Side-chain recognition between a minibinder and a D-alanyl-D-alanine dipeptidase

The target, a D-alanyl-D-alanine dipeptidase from Micromonosporaceae: MILLSDPRVAAVPSADDGDPLLDLRELPELWLDGRAADPAGAYARLRAGVVDRLLAAQRALPNGMRLLVVEGYRPYQAQLAIFTGYRDELRRRHPDWSPERLHRETTKFVSPVEVAPHSTGGAVDLTLCTDDGVELDLGTVIDATPEDSDDACFTDAPTISATARRHRQIMVDALGGAGMVNYPTEWWHWSYGDRYWALMTGAPHTRYGPVDLAAARSEPVPAER

The starting minibinder, 63 residues long: MLVIRRYEDNIYVIEIGGLVAYFDKDDKRFINATNYKRLLKALYYYFEEQGRLEEFFELFILR

Structure prediction before any mutation:
């Protein structure tokens, strides 16, 4: 199991080919849940190459199932807030952990900002639902922590129900078959083109680097006349 | 909408985006943080939209 804290992840050379971030609020072919919505719409933004792969994965799902996207792009400062806040919570629970262990355990749930997959537009948190919008059982809710779920949030957790195992395997087959990689401590987290993807696939560098939401917007600027 | 109300001593009730949590101001610790990532994201974006990110970090994040 390779975590986002592994120095090999940070060592992947960063490049960005300029692939635009699309807005899923304007793409009815992929369903978007509102639970992670932010006022600027960052949660709805994904690189076009990621959208293509999600569409391919959706075509590979069994009849009656759909992908349900929860969160795409996350700004650097939001990532920093979540990382720091979760690390501080773990420090209070485990005051005797070394800084190295604290960092490693934190990154099972929240990426360090240096390699943050969501801040490239290349990572997406998602689940499955039915054609009539009923979310399927994946064994935990999205964003279940390792401690609160007794590691049931890990993609290959042996403790989840047979139904949840089947649903996770459907996701793994569809998204992996479309060329995305899973972060193994978070069943819902999938990426393409970021550092983690490049390391896990043997690519020599990333396709996507970190982006600022303002620079990544694809919307036309309104005329001021 | 964010609502912050003093509950008792250094404990506050925080309500945002349909989430409710207790917050220890002195320890900067959310009590019963089962929705921790969603709660911090909602708070982050509330303050960011108003240009108050420095205040967000001072209120909710250690160091």
């Amino acid at each position: 199991m390779i975590l986002l804290s592994d120095p090999r992840v940070a060592a992947v050379p960063s490049a960005d080919d300029g692939d635009p971030l699309l807005d899923l609020r304007e793409l009815p072919e992929l369903w978007l849940d509102g639970r992670a919505a932010d006022p600027a719409g960052a949660y709805a933004r994904l690189r076009a190459g990621v959208v293509d792969r999600l569409l391919a994965a959706q075509r590979a799902l069994p009849n009656g199932m759909r992908l349900l996207v929860v969160e795409g792009y996350r700004p650097y400062q939001a990532q920093l807030a979540i990382f720091t806040g979760y690390r501080d919570e773990l420090r209070r629970r485990h005051p005797d952990w070394s800084p190295e262990r604290l960092h490693r355990e934190t990154t099972k749930f929240v990426s360090p900002v240096e390699v943050a997959p969501h801040s490239t537009g290349g990572a997406v948190d998602l689940t499955l639902c039915t054609d009539d919008g009923v979310e399927l059982d994946l064994g935990t809710v999205i964003d279940a922590t390792p401690e609160d779920s007794d590691d049931a949030c890990f993609t290959d957790a042996p403790t989840i129900s047979a139904t949840a195992r089947r649903h996770r395997q459907i996701m793994v087959d569809a998204l992996g078959g479309a060329g995305m990689v899973n972060y193994p401590t978070e069943w819902w987290h999938w990426s393409y083109g970021d550092r983690y993807w490049a390391l896990m696939t043997g690519a020599p560098h990333t396709r996507y680097g970190p982006v600022d939401l303002a620079a990544a917007r694809s919307e036309p600027v309104p005329a001021e006349r | 909408m964010l609502v912050i109300r003093r509950y008792e001593d250094n404990i506050y009730v925080i309500e945002i985006g349909g989430l409710v949590a207790y917050f220890d101001k002195d320890d900067k610790r959310f009590i019963n943080a089962t929705n921790y990532k969603r709660l911090l994201k909602a708070l982050y974006y509330y303050f960011e939209e108003q240009g108050r990110l420095e205040e967000f970090f001072e209120l909710f994040i250690l160091r």

The site lay along a target helix that presented Gln77, Ala78, Ala81, Ile82, Thr84 and Gly85, followed by the charged Asp88, Glu89, Arg92 and Arg93. Nearby target loops supplied Pro39, Pro75 and Phe109, and the target acids Glu71, Asp143 and Glu186 lay around its Arg74. The binder met this surface mainly with its first helix, supported by its second helix, a strand and several loop residues.

All structures and binding outcomes described here were predicted by computation, and none was measured. Each variant carried mutations in the binder and was compared with the baseline, the best design up to that point.

1. The first variant combined F56I and I61P. Phe56, in the binder's second helix, had rested on target Ala81, and Ile61, in the loop beyond it, on target Thr84. The variant scored below the baseline. It could not be placed reliably on the target, so its contacts were unknown. A smaller side chain at 56 or a constrained backbone at 61 may have loosened the fit along the target helix.

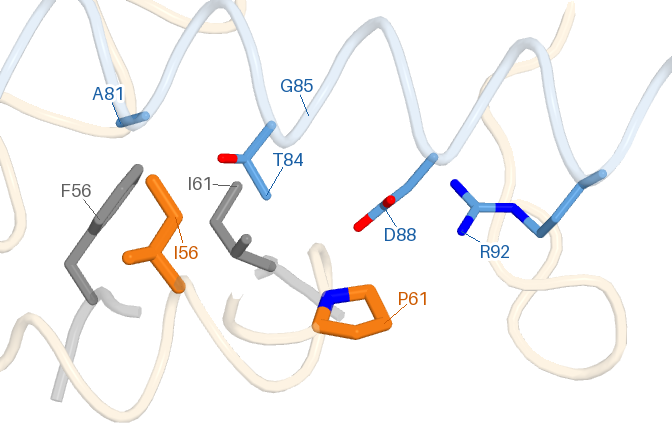
F56I and I61P near target Ala81, Thr84 and Asp88, with old side chains in gray, new ones in orange and target residues in blue. Throughout, dashed lines are the polar contacts of just the one model drawn; the text follows the consensus of the predictions, so the two can differ.

2. K41N and Y44H both altered the binder's first helix. Lys41 had formed a salt bridge with target Glu71 and lain against target Ile82, while Tyr44 had covered target Gln77 and Ala78. Computed binding went down sharply, and no dependable binding geometry emerged. The pair removed a positive charge and shrank an aromatic surface, either of which could have been costly.

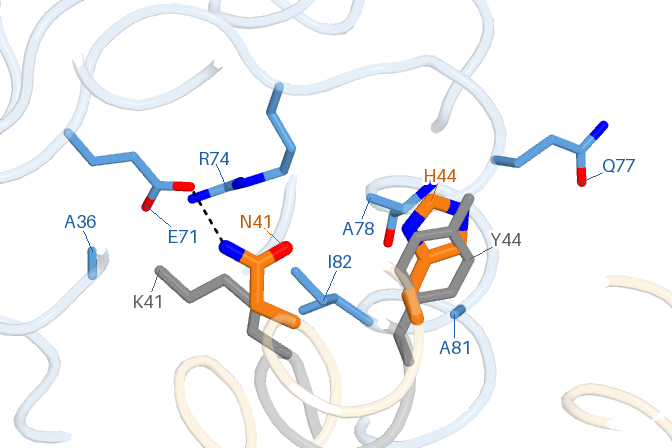
K41N and Y44H with target Glu71, Gln77, Ala78 and Ile82.

3. K41Y alone replaced the lysine that paired with target Glu71 and sat near the like charge of target Arg74. This variant scored below the baseline, and its position on the target was uncertain. Tyrosine offered packing surface but no charge, which suggested that the salt bridge was worth more than any relief from repulsion.

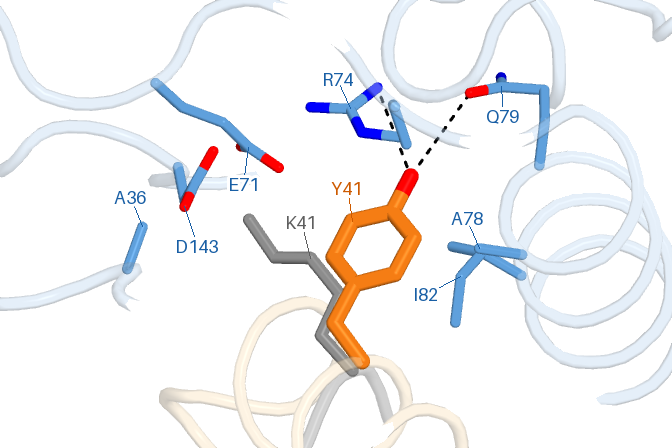
K41Y among target Glu71, Arg74, Ile82 and Asp143.

4. A33Y changed a loop alanine that had grazed target Asp148, and L40M a first-helix leucine that had lain over target Gly85. Computed binding went up, and both mutations entered the baseline. Tyr33 formed a hydrogen bond with target Arg93, and Met40 lightly touched target Ala81 and Ile82, although binder Leu62 lost its backbone hydrogen bond to target Asp88. The gain could have come from tyrosine's longer reach, methionine's flexibility or both.

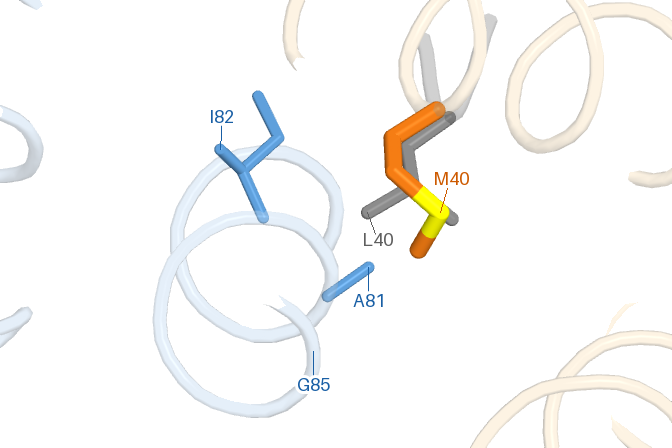
L40M beside target Ala81, Ile82 and Gly85.

5. K28W was paired with K41N. The backbone of Lys28 had been hydrogen-bonded to target Arg92, and Lys41 in this baseline had bridged to both Glu71 and Asp143 of the target. The result scored below the baseline. Trp28 found no lasting contact, and Asn41 made only a hydrogen bond to target Glu71. Exchanging salt bridges for a neutral interaction was a plausible cause, though the change at 28 may have contributed.

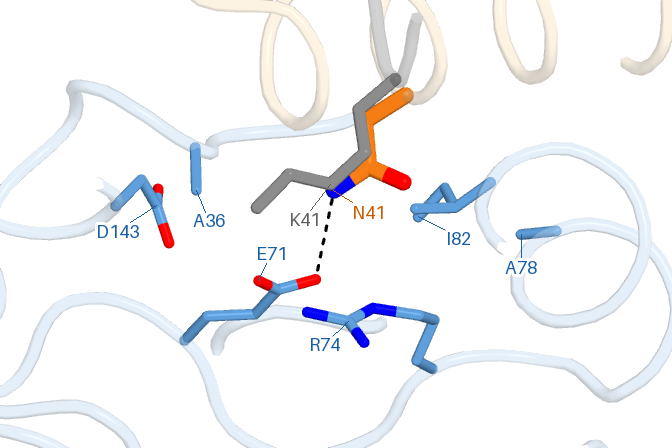
K41N with target Glu71, Arg74, Ile82 and Asp143.

6. Y33G removed the side chain bonded to target Arg93, while E49Y replaced a glutamate lying against target Pro39. Computed binding went down. Tyr49 still met that proline, but Gly33 had no consistent partner. The lost contact or a more mobile loop may have outweighed anything the new ring offered.

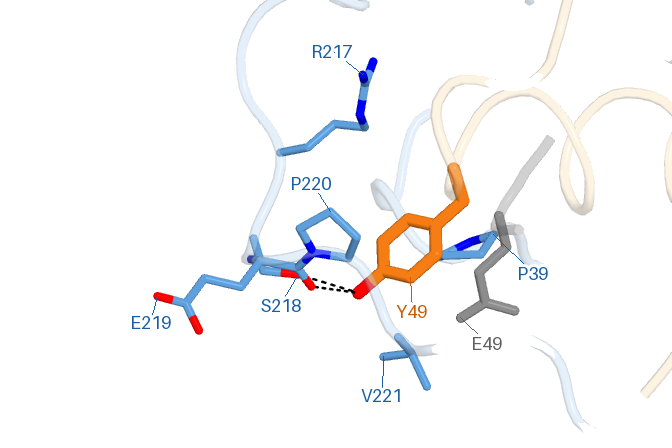
E49Y near target Pro39 and the target segment from Arg217 to Val221.

7. Y36P changed the start of the binder's first helix, where Tyr36 had lain on target Gly85 and Tyr86 and hydrogen-bonded to their backbone. The variant scored above the baseline and replaced it. Pro36 settled against target Thr145, binder Met40 packed more fully on target Ile82, and binder Ile61 reached target Ala81. The bond between binder Tyr33 and target Arg93 disappeared. Proline is often well tolerated in the first turn of a helix, and its compact ring may have let the neighboring residues seat more closely.

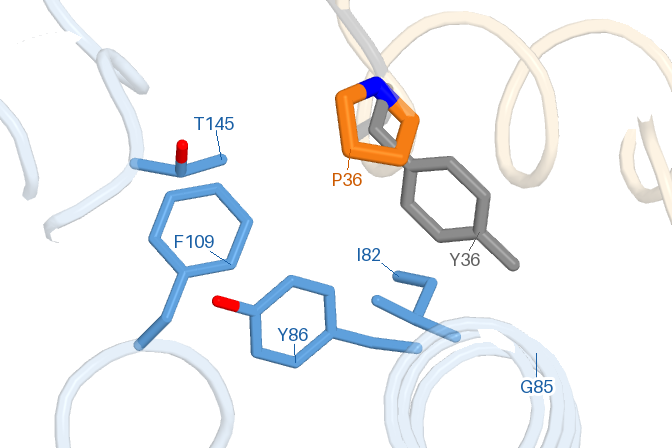
Y36P with target Gly85, Tyr86, Phe109 and Thr145.

8. K37R and E49S came together. Lys37 had formed salt bridges with target Asp143 and Glu186, hydrogen-bonded to the backbone of target Phe109, and packed against that residue and target Ile82. Glu49 had touched target Pro39. Computed binding went down steeply. Arg37 kept the lysine's contacts and added a salt bridge to target Asp125, whereas Ser49 scarcely reached the proline. These contacts did not readily explain so large a loss, although the bulkier arginine may have fitted poorly.

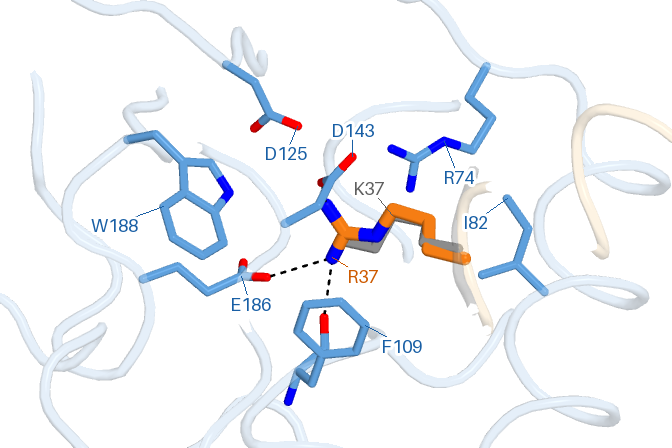
K37R among target Phe109, Asp125, Asp143 and Glu186.

9. E49Q neutralized the glutamate beside target Pro39, and F57I replaced a second-helix ring that by then rested on target Gln77. The variant scored far below the baseline. Gln49 preserved the proline contact, but Ile57 made no stable contact with the target. Loss of the ring's reach was a likely factor, though its effect was not separated from that of the lost charge.

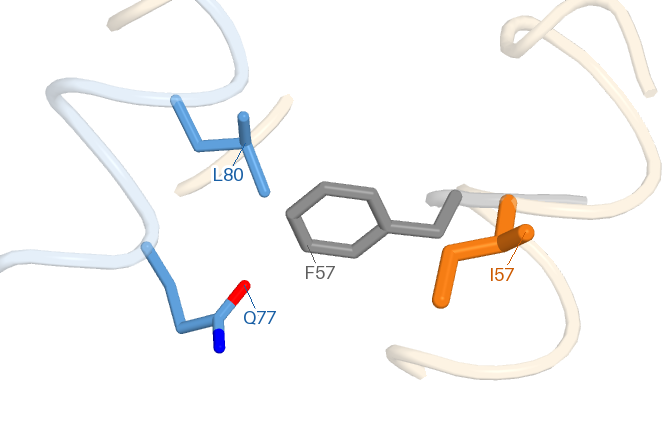
F57I beside target Gln77 and Leu80.

10. D27E lengthened an acidic loop residue that had no persistent target contact in the baseline. Computed binding was essentially unchanged, and the mutation was not kept. Glu27 also lacked a regular partner, so the extra methylene group presumably made little difference to the interface.

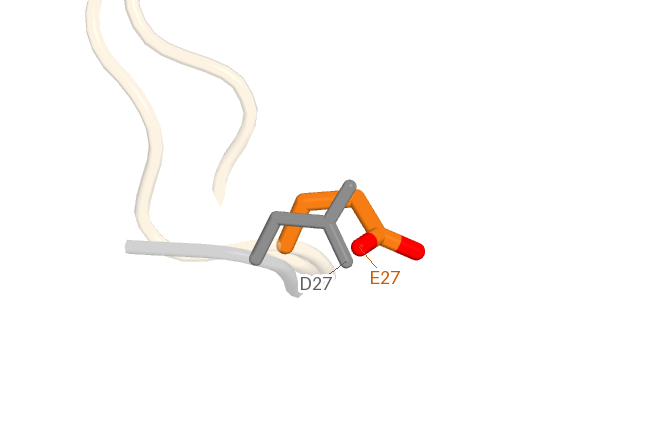
D27E, with no target residue near enough to be drawn.

11. R29E reversed the charge of a strand residue that had packed against target Arg92, and F57L replaced the ring on target Gln77. Computed binding went down by a wide margin. Glu29 and Leu57 each only brushed the former partner. An acid facing an arginine might have seemed attractive, but no salt bridge formed, and weaker packing at either position could have accounted for the decline.

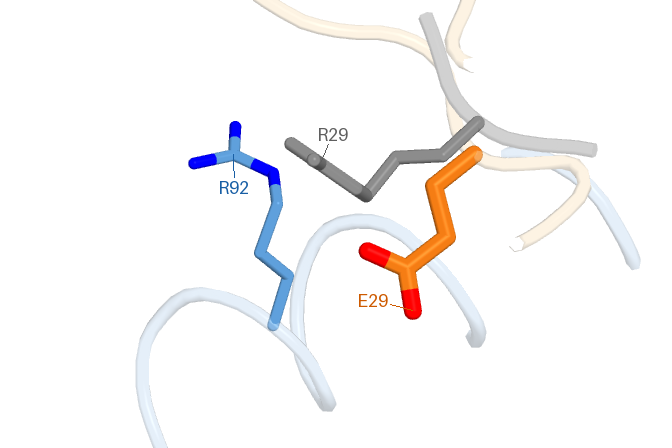
R29E next to target Arg92.

12. M40N and Y44H altered successive turns of the binder's first helix. Met40 had lain against target Ala81 and Ile82, and Tyr44 against target Gln77 and Ala78. The pair scored far below the baseline, with no trustworthy bound arrangement. Smaller, more polar side chains probably suited this largely nonpolar patch poorly. Both variants containing His44 had now fared badly, but neither tested it alone.

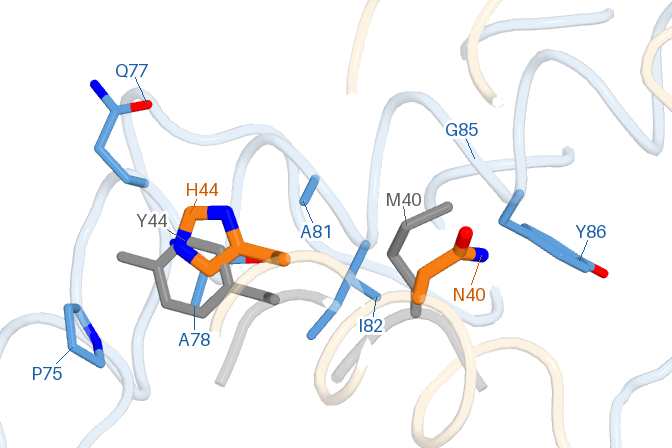
M40N and Y44H along target Gln77, Ala78, Ala81 and Ile82.

13. I61M exchanged the branched side chain on target Ala81 and Thr84 for an unbranched one. Computed binding went down. Met61 touched the same two residues, so the contacts offered no clear explanation. One possibility was that the more flexible methionine paid a greater price for being held in place.

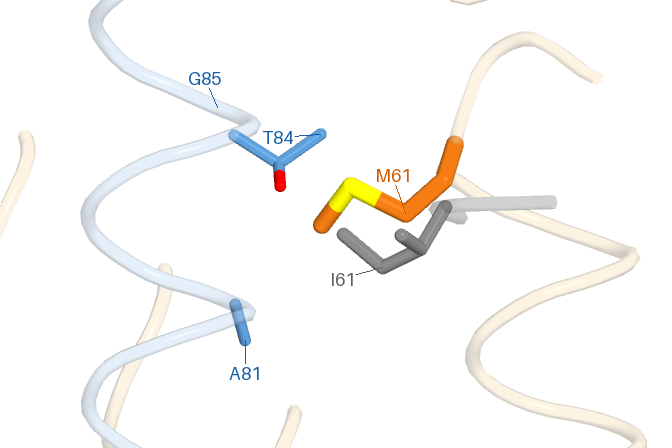
I61M beside target Ala81, Thr84 and Gly85.

14. K41R was combined with F57L. Lys41 had engaged target Glu71 and Ile82, and Phe57 had leaned on target Gln77. This variant scored far below the baseline. Arg41 retained the salt bridge and added a hydrogen bond to the backbone of target Ala36, while Leu57 made only glancing contact. Elsewhere, binder Pro36 left target Thr145, and binder Lys37 lost its hydrogen bond to target Phe109. Arginine may have displaced the helix, but Leu57 had also featured in an earlier large loss.

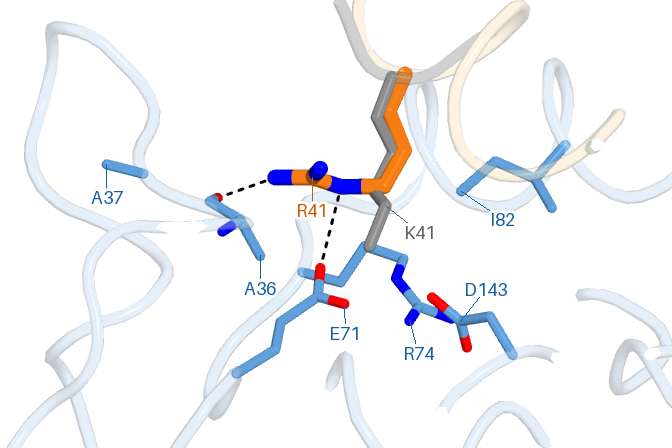
K41R with target Ala36, Glu71, Arg74 and Ile82.

15. R29Q and F57Y changed the arginine lying against target Arg92 and the phenylalanine on target Gln77. Computed binding went down markedly. Each new side chain formed a hydrogen bond with its predecessor's partner, yet binder Met40 and Ile61 both lost their packing on target Ala81. The added bonds, and some new packing by binder Tyr44 and Tyr45, apparently did not compensate for the altered fit.

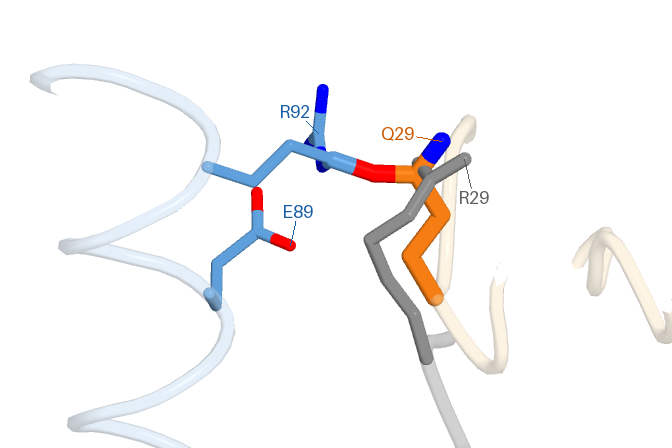
R29Q near target Glu89 and Arg92.

16. D27E was tried again, now with Y45F. Asp27 had lacked a steady partner, and Tyr45 had touched target Asp38 and Pro75. The variant scored above the baseline, and both mutations were carried forward. Glu27 only skimmed target Arg92, but Phe45 kept the tyrosine's contacts and added target Pro39, Ala40 and Ala42. Binder Lys41 gained a hydrogen bond to the backbone of target Ala36 and drew away from target Arg74 and Ile82. Since D27E alone had been neutral, Y45F was the likelier source of the gain, perhaps because a ring without a hydroxyl nestled more easily against the target loop.

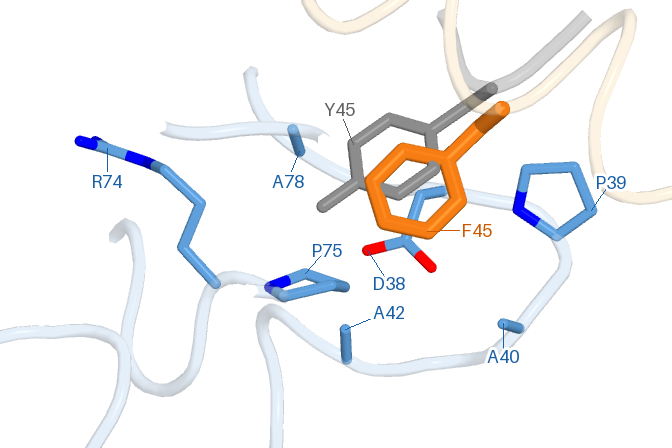
Y45F among target Asp38, Pro39, Ala40, Ala42 and Pro75.

17. K37H replaced the lysine that bridged target Asp143 and Glu186, and M40S the methionine on target Ala81 and Ile82. Computed binding went down heavily, and the complex could not be modelled with confidence. Histidine, shorter and mostly uncharged, was unlikely to sustain the salt bridges, while serine offered little nonpolar surface. Either deficit may have been enough.

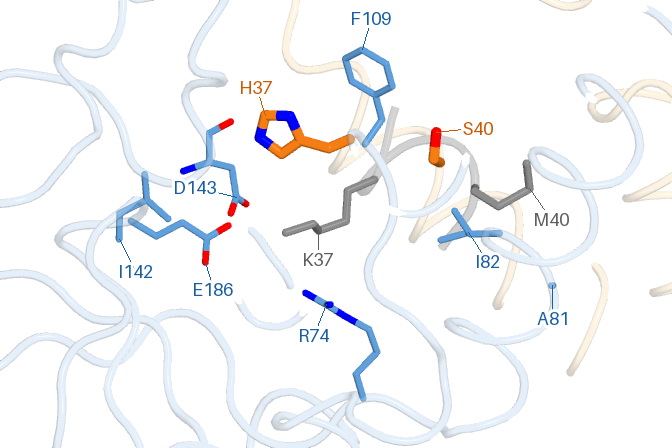
K37H and M40S with target Ala81, Ile82, Phe109, Asp143 and Glu186.

18. Y33R was paired with I61L. Tyr33 had retained only a marginal contact with target Glu89, and Ile61 had rested on target Ala81 and Thr84. Computed binding went up, and both mutations were kept. Arg33 formed salt bridges with target Glu89 and Asp148 despite the nearby positive charge of target Arg93. Leu61 preserved the isoleucine's contacts, binder Asn35 came against target Asp143, and binder Phe45 lost touch with target Ala42. The new salt bridges were the most evident explanation, but neither mutation was tested alone.

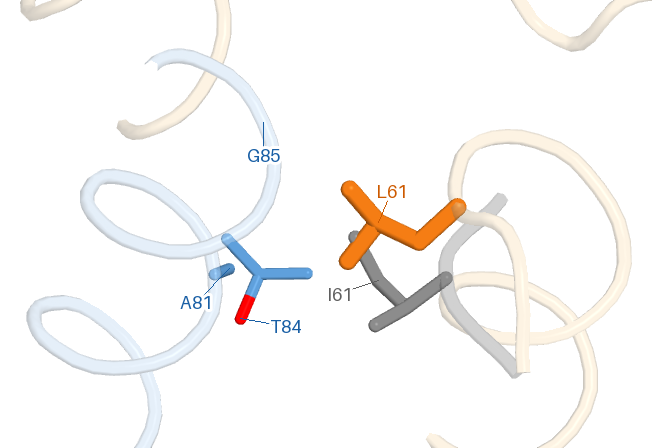
I61L beside target Ala81, Thr84 and Gly85.

Variant 18 was the best design overall. It carried D27E, A33R, Y36P, L40M, Y45F and I61L relative to the starting minibinder, scored far above it, and had a confidently predicted interface.

The final sequence: MLVIRRYEDNIYVIEIGGLVAYFDKDEKRFINRTNPKRLMKALYFYFEEQGRLEEFFELFLLR

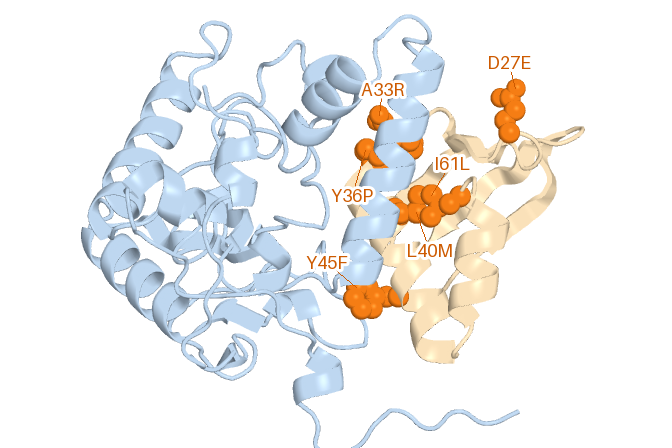
The whole final complex, with the target in pale blue, the binder in pale orange and the side chains that differ from the start as orange spheres.

The predictions favored a binder whose first helix delivered positive charge to the target's acids. In the final design, binder Lys37 paired with target Asp143 and Glu186, and binder Lys41 with target Asp38 and Glu71. Every variant that replaced either lysine scored lower, even with arginine, although only K41Y was a single mutation. Arginine appeared better suited to binder loop position 33, where it reached target Glu89 and Asp148.

Around these charges, the predictions favored close, mostly nonpolar packing. That meant a compact proline at binder position 36, methionine at 40 against target Ala81 and Ile82, tyrosine at 44 over target Gln77 and Ala78, and phenylalanine at 45 against target Pro39 and Pro75. Binder Phe56, Phe57 and a branched aliphatic residue at 61 completed the cover of target Ala81. At the edge of the site, target Arg92 was held by the backbone of binder residues 27 and 28 and by packing from binder Arg29.

The predictions disfavored methionine at binder position 61. They also went against variants with small polar residues at 40, histidine at 44, or replacements for Arg29, Glu49, Phe56 or Phe57, though that evidence came entirely from paired mutations. An extra hydrogen bond or salt bridge did not guarantee higher computed binding, and every gain came in a variant that kept both lysines and the aromatic rings at 44, 45, 56 and 57.